# Substitutions in a nanobody against a DUF7253 protein

The target is a DUF7253 domain-containing protein from unclassified Caudoviricetes, or possibly one domain of it: MRYIGEIGFAETRETSPGIWQEVITPRRYRGTVRTASRRYNDGDYVNGSLKTNAVISIVGDDYAFKYLFAIRWCMWMNTLWTVAYVDVKRPRIELTLGDRYNVQNGG

The starting nanobody, numbered sequentially along its chain: QVQLVESGGGLVQPGRSLRLSCAASGYSVSDKPSAWYRQAPGKQRELVASILNDGVTYYADSVKGRFTISRDNGKNTVYLQMNSLKPEDTAVYYCNVQVNAYWGQGTQVTVSS

This is the structural model for those sequences.
Amino acid sequence: MRYIGEIGFAETRETSPGIWQEVITPRRYRGTVRTASRRYNDGDYVNGSLKTNAVISIVGDDYAFKYLFAIRWCMWMNTLWTVAYVDVKRPRIELTLGDRYNVQNGG
Amino acid sequence: QVQLVESGGGLVQPGRSLRLSCAASGYSVSDKPSAWYRQAPGKQRELVASILNDGVTYYADSVKGRFTISRDNGKNTVYLQMNSLKPEDTAVYYCNVQVNAYWGQGTQVTVSS
């Protein structure tokens, strides 16, 4: 169960002189999917919300380990998901996906 | 509900030391990643140090060798030991204890003659 996808990391950028804003920059990672969410695929909903039970195990790089706290979402099934839980199992980072990511801070 | 209480900031002379504390309630810091960030006036918020659930630590280049992050699971507290303080370390320091951004209100550290 191969994973190739983007992880969204928050970075602060100077968007105007003297004005710093949080911007999410995607970075591509490879790994595996351990718990496929087939019961949520093909339009399956739980309580009216699209759900997944996937755990994404990426091969971490120095950036991902250092900026673990900046992760805002993980791409899975062409959908952005929040990360409910993170567990470091070197050289892997395990991301337990949460709810569908809602773009709340700039879009 | 999660609450974070940061303490240990203050005004100190260059070369001195401070120890910041982040006491958590409603959330266990045991075997979980934690971090300290800082923000100086007119600068972006930056990662200072982090400690991951396996105990591995990371530091910004500007503080490496001078600052030490640690965790006391018995007190449910994360620490930042800051040695050899410089004026450039002047900032508000923030504790962060969850990937979904539990933050304290911050504690001011001022290093001046």
């Amino acid at each position: 169960m191969r994973y190739i996808g983007e992880i969204g990391f928050a970075e602060t950028r100077e968007t105007s002189p003297g004005i710093w804003q949080e911007v999410i920059t995607p970075r591509r990672y490879r790994g595996t999917v351990r718990t496929a969410s087939r019961r949520y695929n093909d339009g399956d909903y739980v309580n009216g919300s699209l759900k997944t039970n996937a755990v994404i195990s990426i091969v971490g790089d120095d950036y991902a380990f250092k900026y673990l706290f900046a992760i805002r979402w993980c791409m899975w099934m062409n959908t952005l998901w929040t990360v409910a839980y993170v567990d470091v199992k070197r050289p892997r980072i395990e991301l337990t996906l949460g709810d569908r990511y809602n773009v709340q801070n700039g879009g | 509900q999660v609450q974070l209480v940061e303490s240990g900031g203050g005004l100190v002379q260059p070369g001195r030391s401070l120890r910041l504390s982040c006491a958590a309630s409603g959330y266990s810091v045991s075997d979980k990643p934690s971090a300290w960030y800082r923000q100086a006036p007119g600068k972006q918020r930056e990662l200072v140090a982090s400690i991951l659930n396996d105990g591995v630590t990371y530091y910004a280049d500007s503080v490496k060798g001078r600052f030490t992050i640690s965790r006391d699971n018995g007190k449910n507290t994360v620490y930042l030991q800051m040695n050899s303080l410089k004026p450039e370390d002047t900032a508000v320091y923030y504790c962060n204890v969850q990937v979904n951004a539990y933050w304290g209100q911050g504690t001011q550290v001022t290093v001046s003659s």

All structures and changes in binding described here are computed, not measured.

## 1. P33D/Y58F

Nanobody P33, in CDR1, rests against target L68 and F69. Y58, in CDR2, lies against target F65 and K66 and hydrogen-bonds to R90. The variant is predicted to bind worse than the starting design, which remains the parent. It cannot be placed reliably on the target. A charge beside hydrophobic residues, the missing hydroxyl, or both may be responsible.

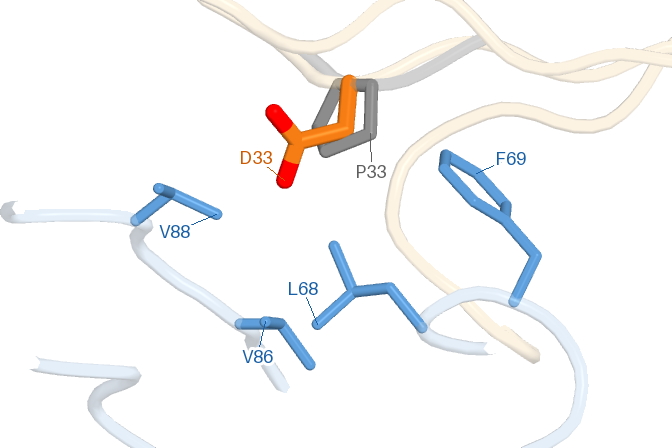
P33D near target L68, F69, V86 and V88, with the old side chain gray, the new one orange and target residues blue. In every panel, a dashed line is a polar contact in that particular model; the text counts only contacts that most of the models share.

## 2. D54E/Y58P

In CDR2, D54 forms a salt bridge with target R90, which Y58 also contacts. The pair is expected to reduce affinity sharply. No dependable model of the complex emerges. Glutamate keeps the charge, but proline removes the aromatic ring and constrains the backbone, making it the likelier cause.

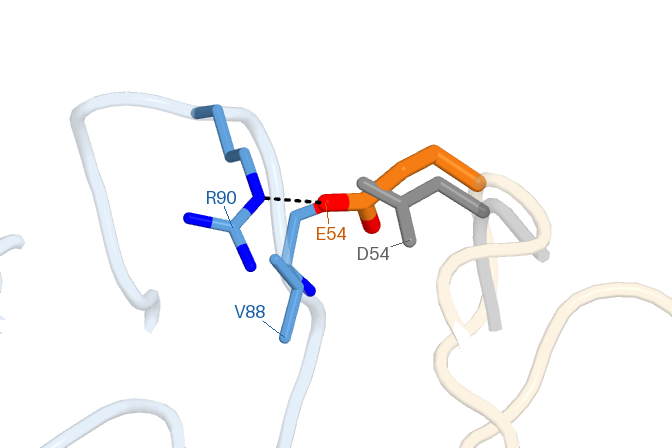
D54E near target V88 and R90.

## 3. L52G

L52 of CDR2 nestles against target F65 and V88. Glycine here is predicted to be deleterious. The binding mode becomes uncertain, probably because the deleted side chain supplied important hydrophobic contact.

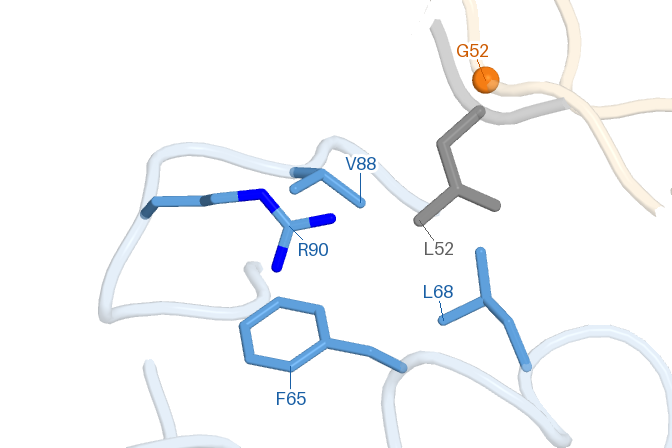
L52G laid onto the parent's pose, with target F65, L68, V88 and R90.

## 4. L52Y

Tyrosine replaces the same leucine beside target F65 and V88. The result is a large predicted loss. Again the nanobody has no well-defined placement. Since both shrinking and enlarging the side chain fare poorly, the site appears to select for shape.

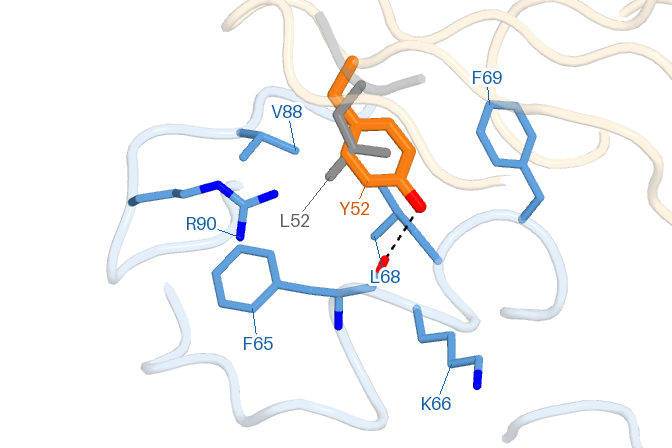
L52Y near target F65, K66, L68, F69, V88 and R90.

## 5. A35G/L52R

A35 of CDR1 contacts target F69, while L52 meets F65 and V88. Together, the substitutions are predicted to destabilize the complex severely. Without a reliable structure, one can only infer that arginine suits the nonpolar site poorly, perhaps aggravated by the loss of alanine's methyl group.

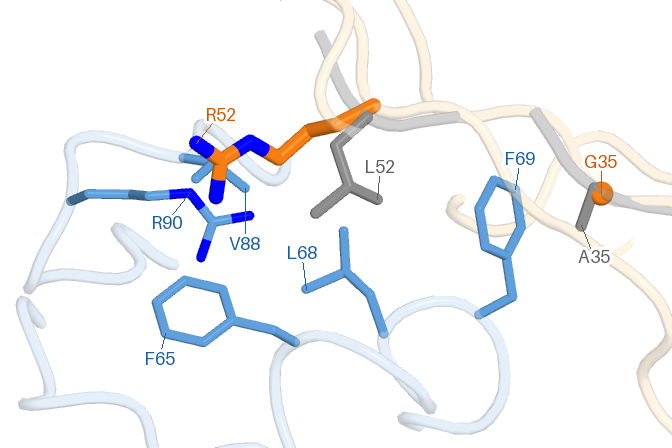
L52R and A35G laid onto the parent's pose, with target F65, L68, F69, V88 and R90.

## 6. S34A/V56G

S34 of CDR1 only grazes target F69, and V56 of CDR2 leans on target R90. This variant is expected to reduce affinity. A34 remains marginal, G56 scarcely reaches R90, and L52 loses contact with target F65. Removing the valine may loosen CDR2, although its effect is not isolated.

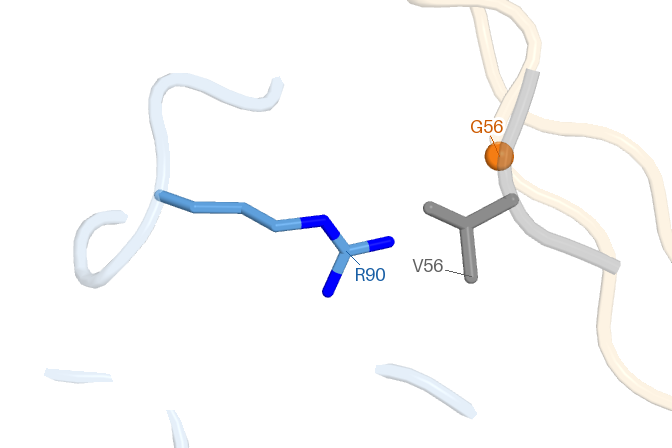
V56G beside target R90.

## 7. V29L

V29 lies in CDR1 and makes no persistent contact with the target. Leucine is expected to enhance affinity, and the variant becomes the parent. L29 also stays off the interface, but Q98 of CDR3 gains a hydrogen bond to the backbone of target V86, while framework Q44 loses contact with target W20. The effect is presumably indirect, perhaps through loop positioning.

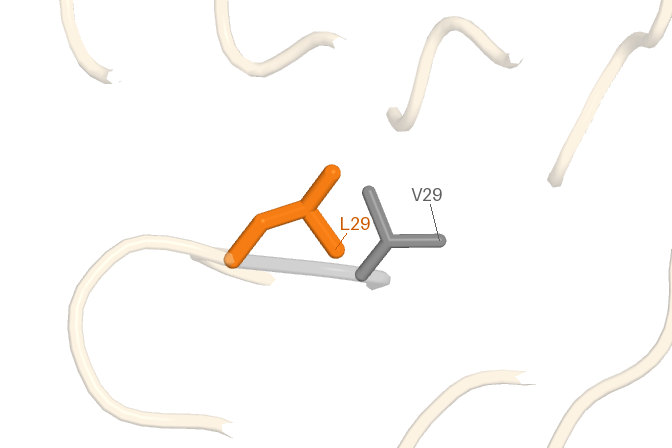
V29L, with no target residue close enough to be drawn.

## 8. P33R

Arginine replaces the proline resting on target L68 and F69. The change is predicted to be neutral, and the parent is kept. The nanobody shifts, with R33 against target L68 and V88. Its A35 and S50 leave target F69, and N53 loses its hydrogen bond to the V88 backbone. New contacts with target K66, K89 and R90 may compensate.

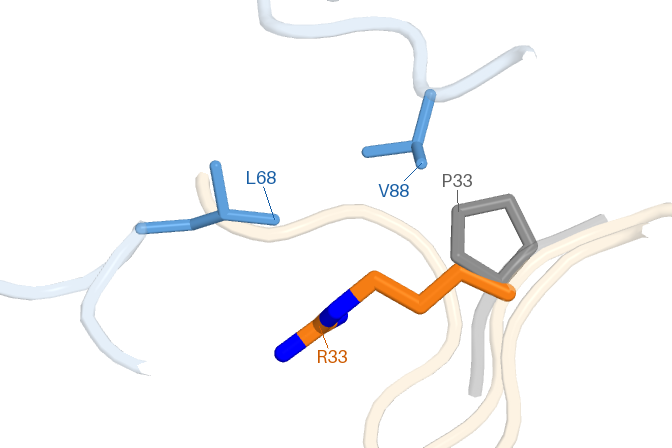
P33R with target L68 and V88, the parent laid onto the new pose.

## 9. P33N/S34A

P33 contacts target L68 and F69, and S34 brushes F69. This combination gives a predicted gain and is carried forward. N33 preserves the proline's contacts and adds a hydrogen bond to the backbone of target V86, while A34 stays peripheral. A compact, neutral amide plausibly suits this boundary between hydrophobic side chains and an exposed strand, though alanine may also contribute.

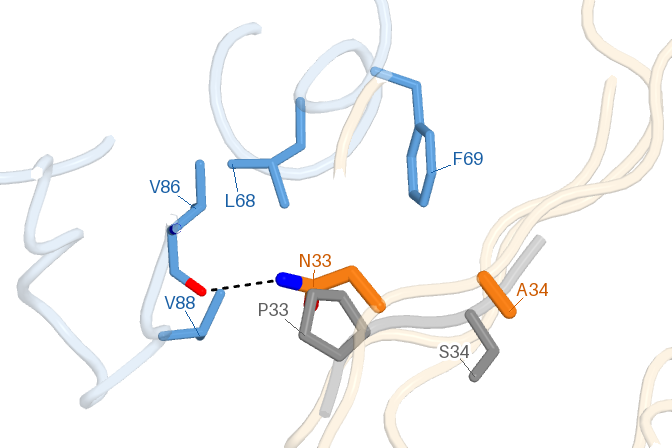
P33N and S34A near target L68, F69, V86 and V88.

## 10. K32N/S50G

In the parent, K32 of CDR1 makes only glancing contact with target Y85, and S50 of CDR2 sits against target F69. The variant is predicted to bind much worse. Its placement is unresolved. Glycine may leave a gap beside F69 or make CDR2 too flexible, but asparagine cannot be excluded as a cause.

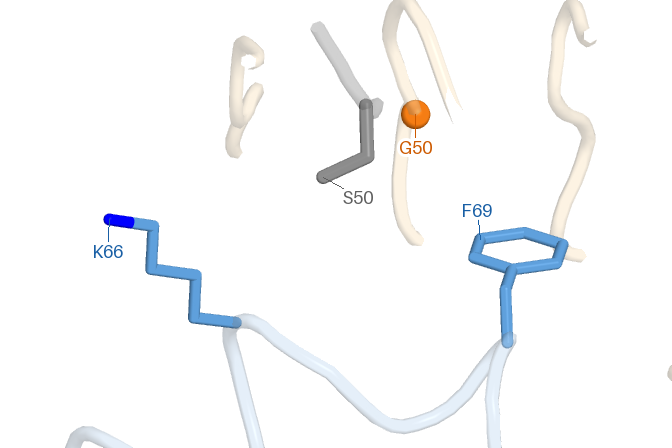
S50G near target K66 and F69.

## 11. S28T/N96V

S28 of CDR1 has no lasting target contact, whereas N96 of CDR3 abuts target F69. The pair is predicted to stabilize the complex and becomes the new parent. T28 stays off the interface, and V96 meets F69 with a nonpolar side chain, a likely better match for an aromatic ring, though neither substitution is tested alone. Nanobody Q44 now hydrogen-bonds to the backbone of target W20, L47 contacts target Y67, and the Y59 backbone hydrogen-bonds to target K66.

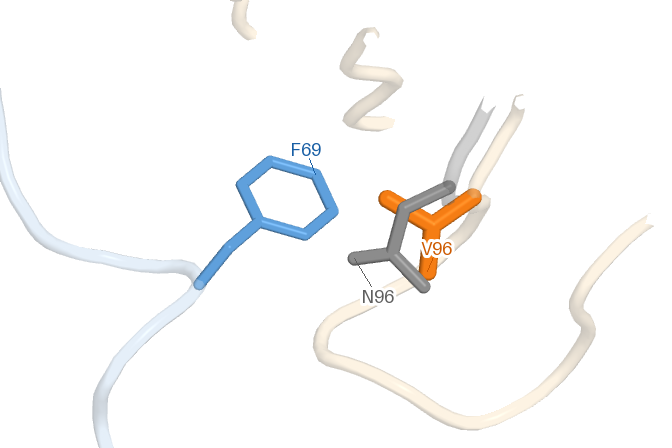
N96V beside target F69.

## 12. Y27F/Y58L

Y27 of CDR1 lightly touches target Y85, and Y58 spans target F65, K66 and R90. The substitutions are predicted to be deleterious. F27 has no stable contact, and L58 retains only K66. The hydrogen bonds from nanobody Q44 and Y59 disappear, as does the contact of L52 with target F65. Leucine probably cannot replace the reach of tyrosine's ring and hydroxyl.

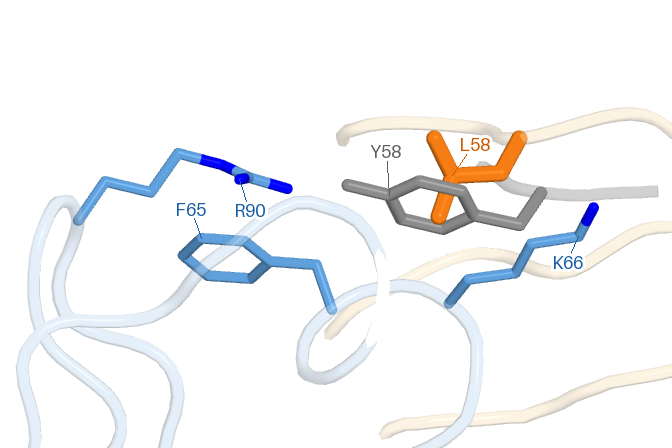
Y58L near target F65, K66 and R90.

## 13. S50T/D54E

S50 adjoins target F69, and D54 pairs with target R90. A predicted loss follows. T50 trades F69 for a hydrogen bond to the target K66 backbone, and E54 keeps the salt bridge. Despite added contacts with target K66 and D62, nanobody N33, N53 and Y58 lose hydrogen bonds to target V86, D87 and R90, respectively. Even conservative enlargements may disturb a closely fitted network.

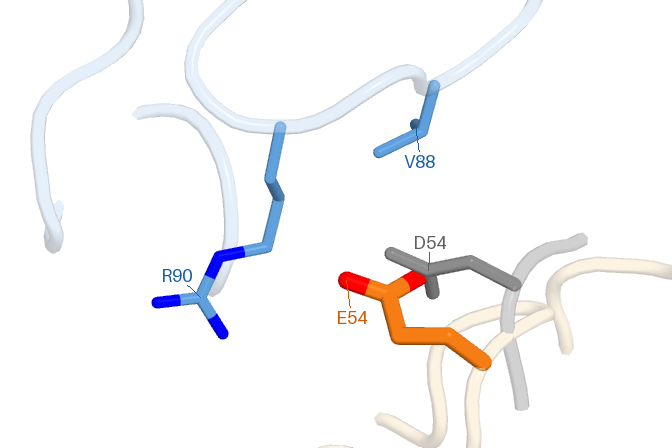
D54E with target V88 and R90.

## 14. Y27N/L52P

Y27 skims target Y85, while L52 lies against target F65 and V88. The variant is expected to reduce affinity greatly. N27 makes no sustained contact, and P52 meets L68 and V88 but misses F65. Nanobody S50 and N100 lose contacts with target F69, and D61 loses its salt bridge to target K66. Proline may distort CDR2, consistent with a preference for leucine here.

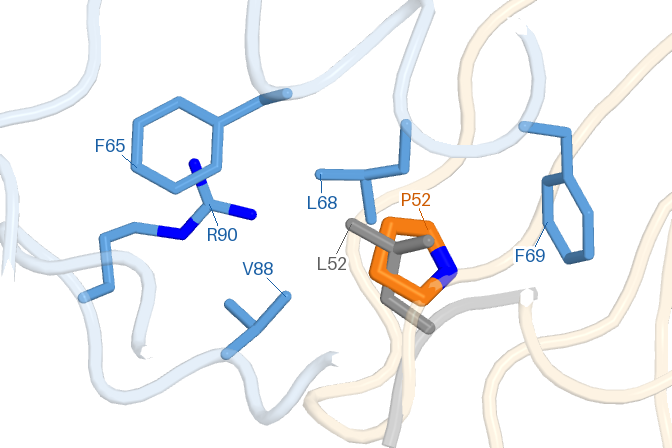
L52P near target F65, L68, F69, V88 and R90.

## 15. A101K

A101, in CDR3, has no consistent contact with the target. Lysine is predicted to leave binding essentially unchanged and is not retained. It just reaches target A84, while nanobody Y37 gains a hydrogen bond to the target F69 backbone and L52 contacts target L68. These additions do not explain the flat outcome, though a peripheral position may simply tolerate lysine.

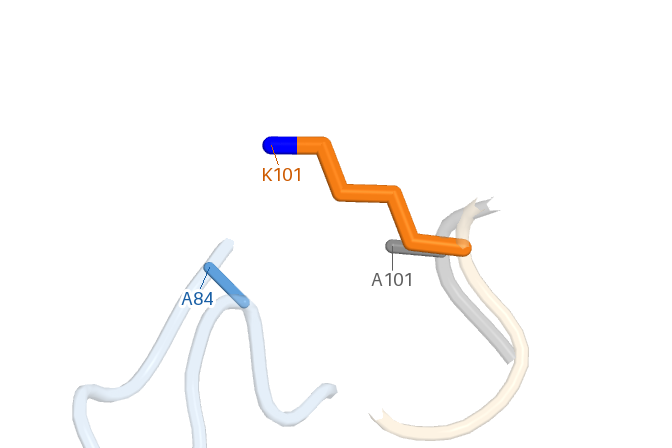
A101K near target A84.

## 16. N33K/V56L

N33 contacts target L68 and F69 and hydrogen-bonds to the V86 backbone, while V56 rests on target R90. The predicted loss is large. No trustworthy complex is obtained. Lysine may forfeit the hydrogen bond, or leucine may crowd R90. Positive charge alone is an unconvincing explanation, since arginine was tolerated at position 33 in an earlier parent.

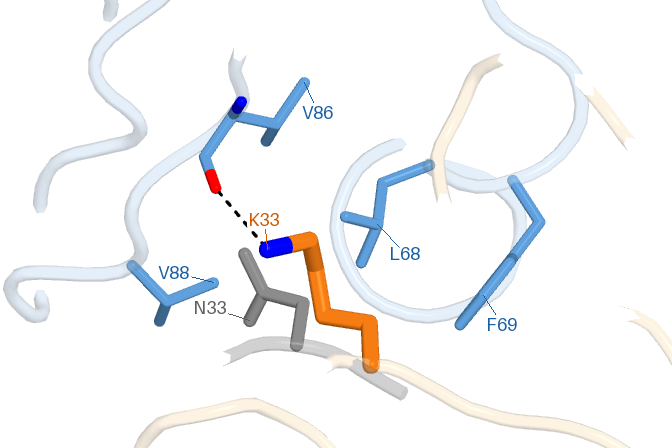
N33K near target L68, F69, V86 and V88.

## 17. K32E

K32 lies at the fringe of target Y85. Reversing its charge is predicted to be neutral, so the parent stands. E32 lies against Y85 and hydrogen-bonds to it, and nanobody Q98 gains side-chain contact with target V86. The cost of desolvating a carboxylate may offset these gains.

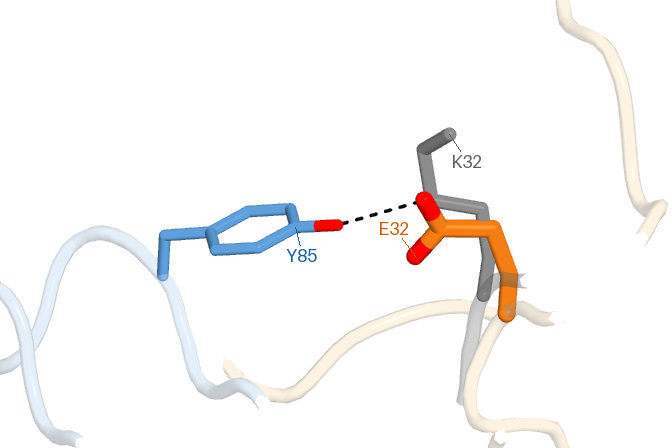
K32E beside target Y85.

## The best design and what the target favors

Variant 11 is the best design, carrying S28T/V29L/P33N/S34A/N96V: QVQLVESGGGLVQPGRSLRLSCAASGYTLSDKNAAWYRQAPGKQRELVASILNDGVTYYADSVKGRFTISRDNGKNTVYLQMNSLKPEDTAVYYCVVQVNAYWGQGTQVTVSS

It is predicted to bind much better than the starting nanobody, with moderate confidence in the modelled interface.

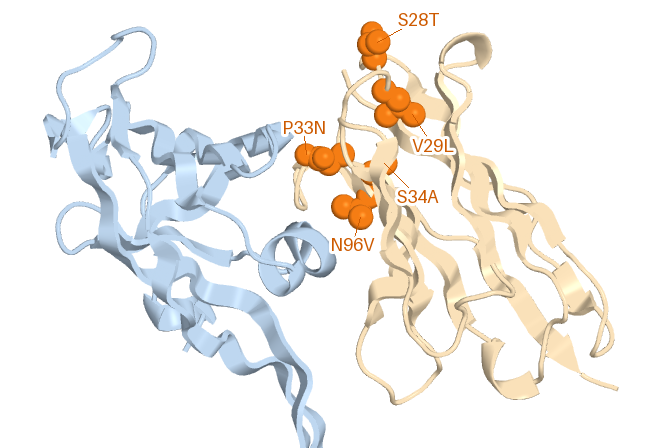
The final complex, with the target pale blue, the nanobody pale orange and side chains that differ from the start as orange spheres.

The predictions favor close, largely nonpolar contact with the target helix bearing F65, L68 and F69. Nanobody A35, Y37, S50, V96 and V99 surround F69, and leucine at 52, bridging F65 and V88, outperforms every replacement tried.

Along the target's Y85 to V88 strand, they favor neutral amides: nanobody N33 and Q98 hydrogen-bond to the V86 backbone, and N53 to D87 and the V88 backbone. Target R90 is well served by aspartate at 54, valine at 56 and tyrosine at 58. At the edges, nanobody D61 pairs with target K66, and Q44 hydrogen-bonds to the target W20 backbone. Leucine at 29 is favored without direct contact.

The predictions argue against replacing L52 and, on evidence from paired substitutions, against altering S50, D54, V56 or Y58. Extra contacts from charged residues at 32 or 101 bring no predicted benefit.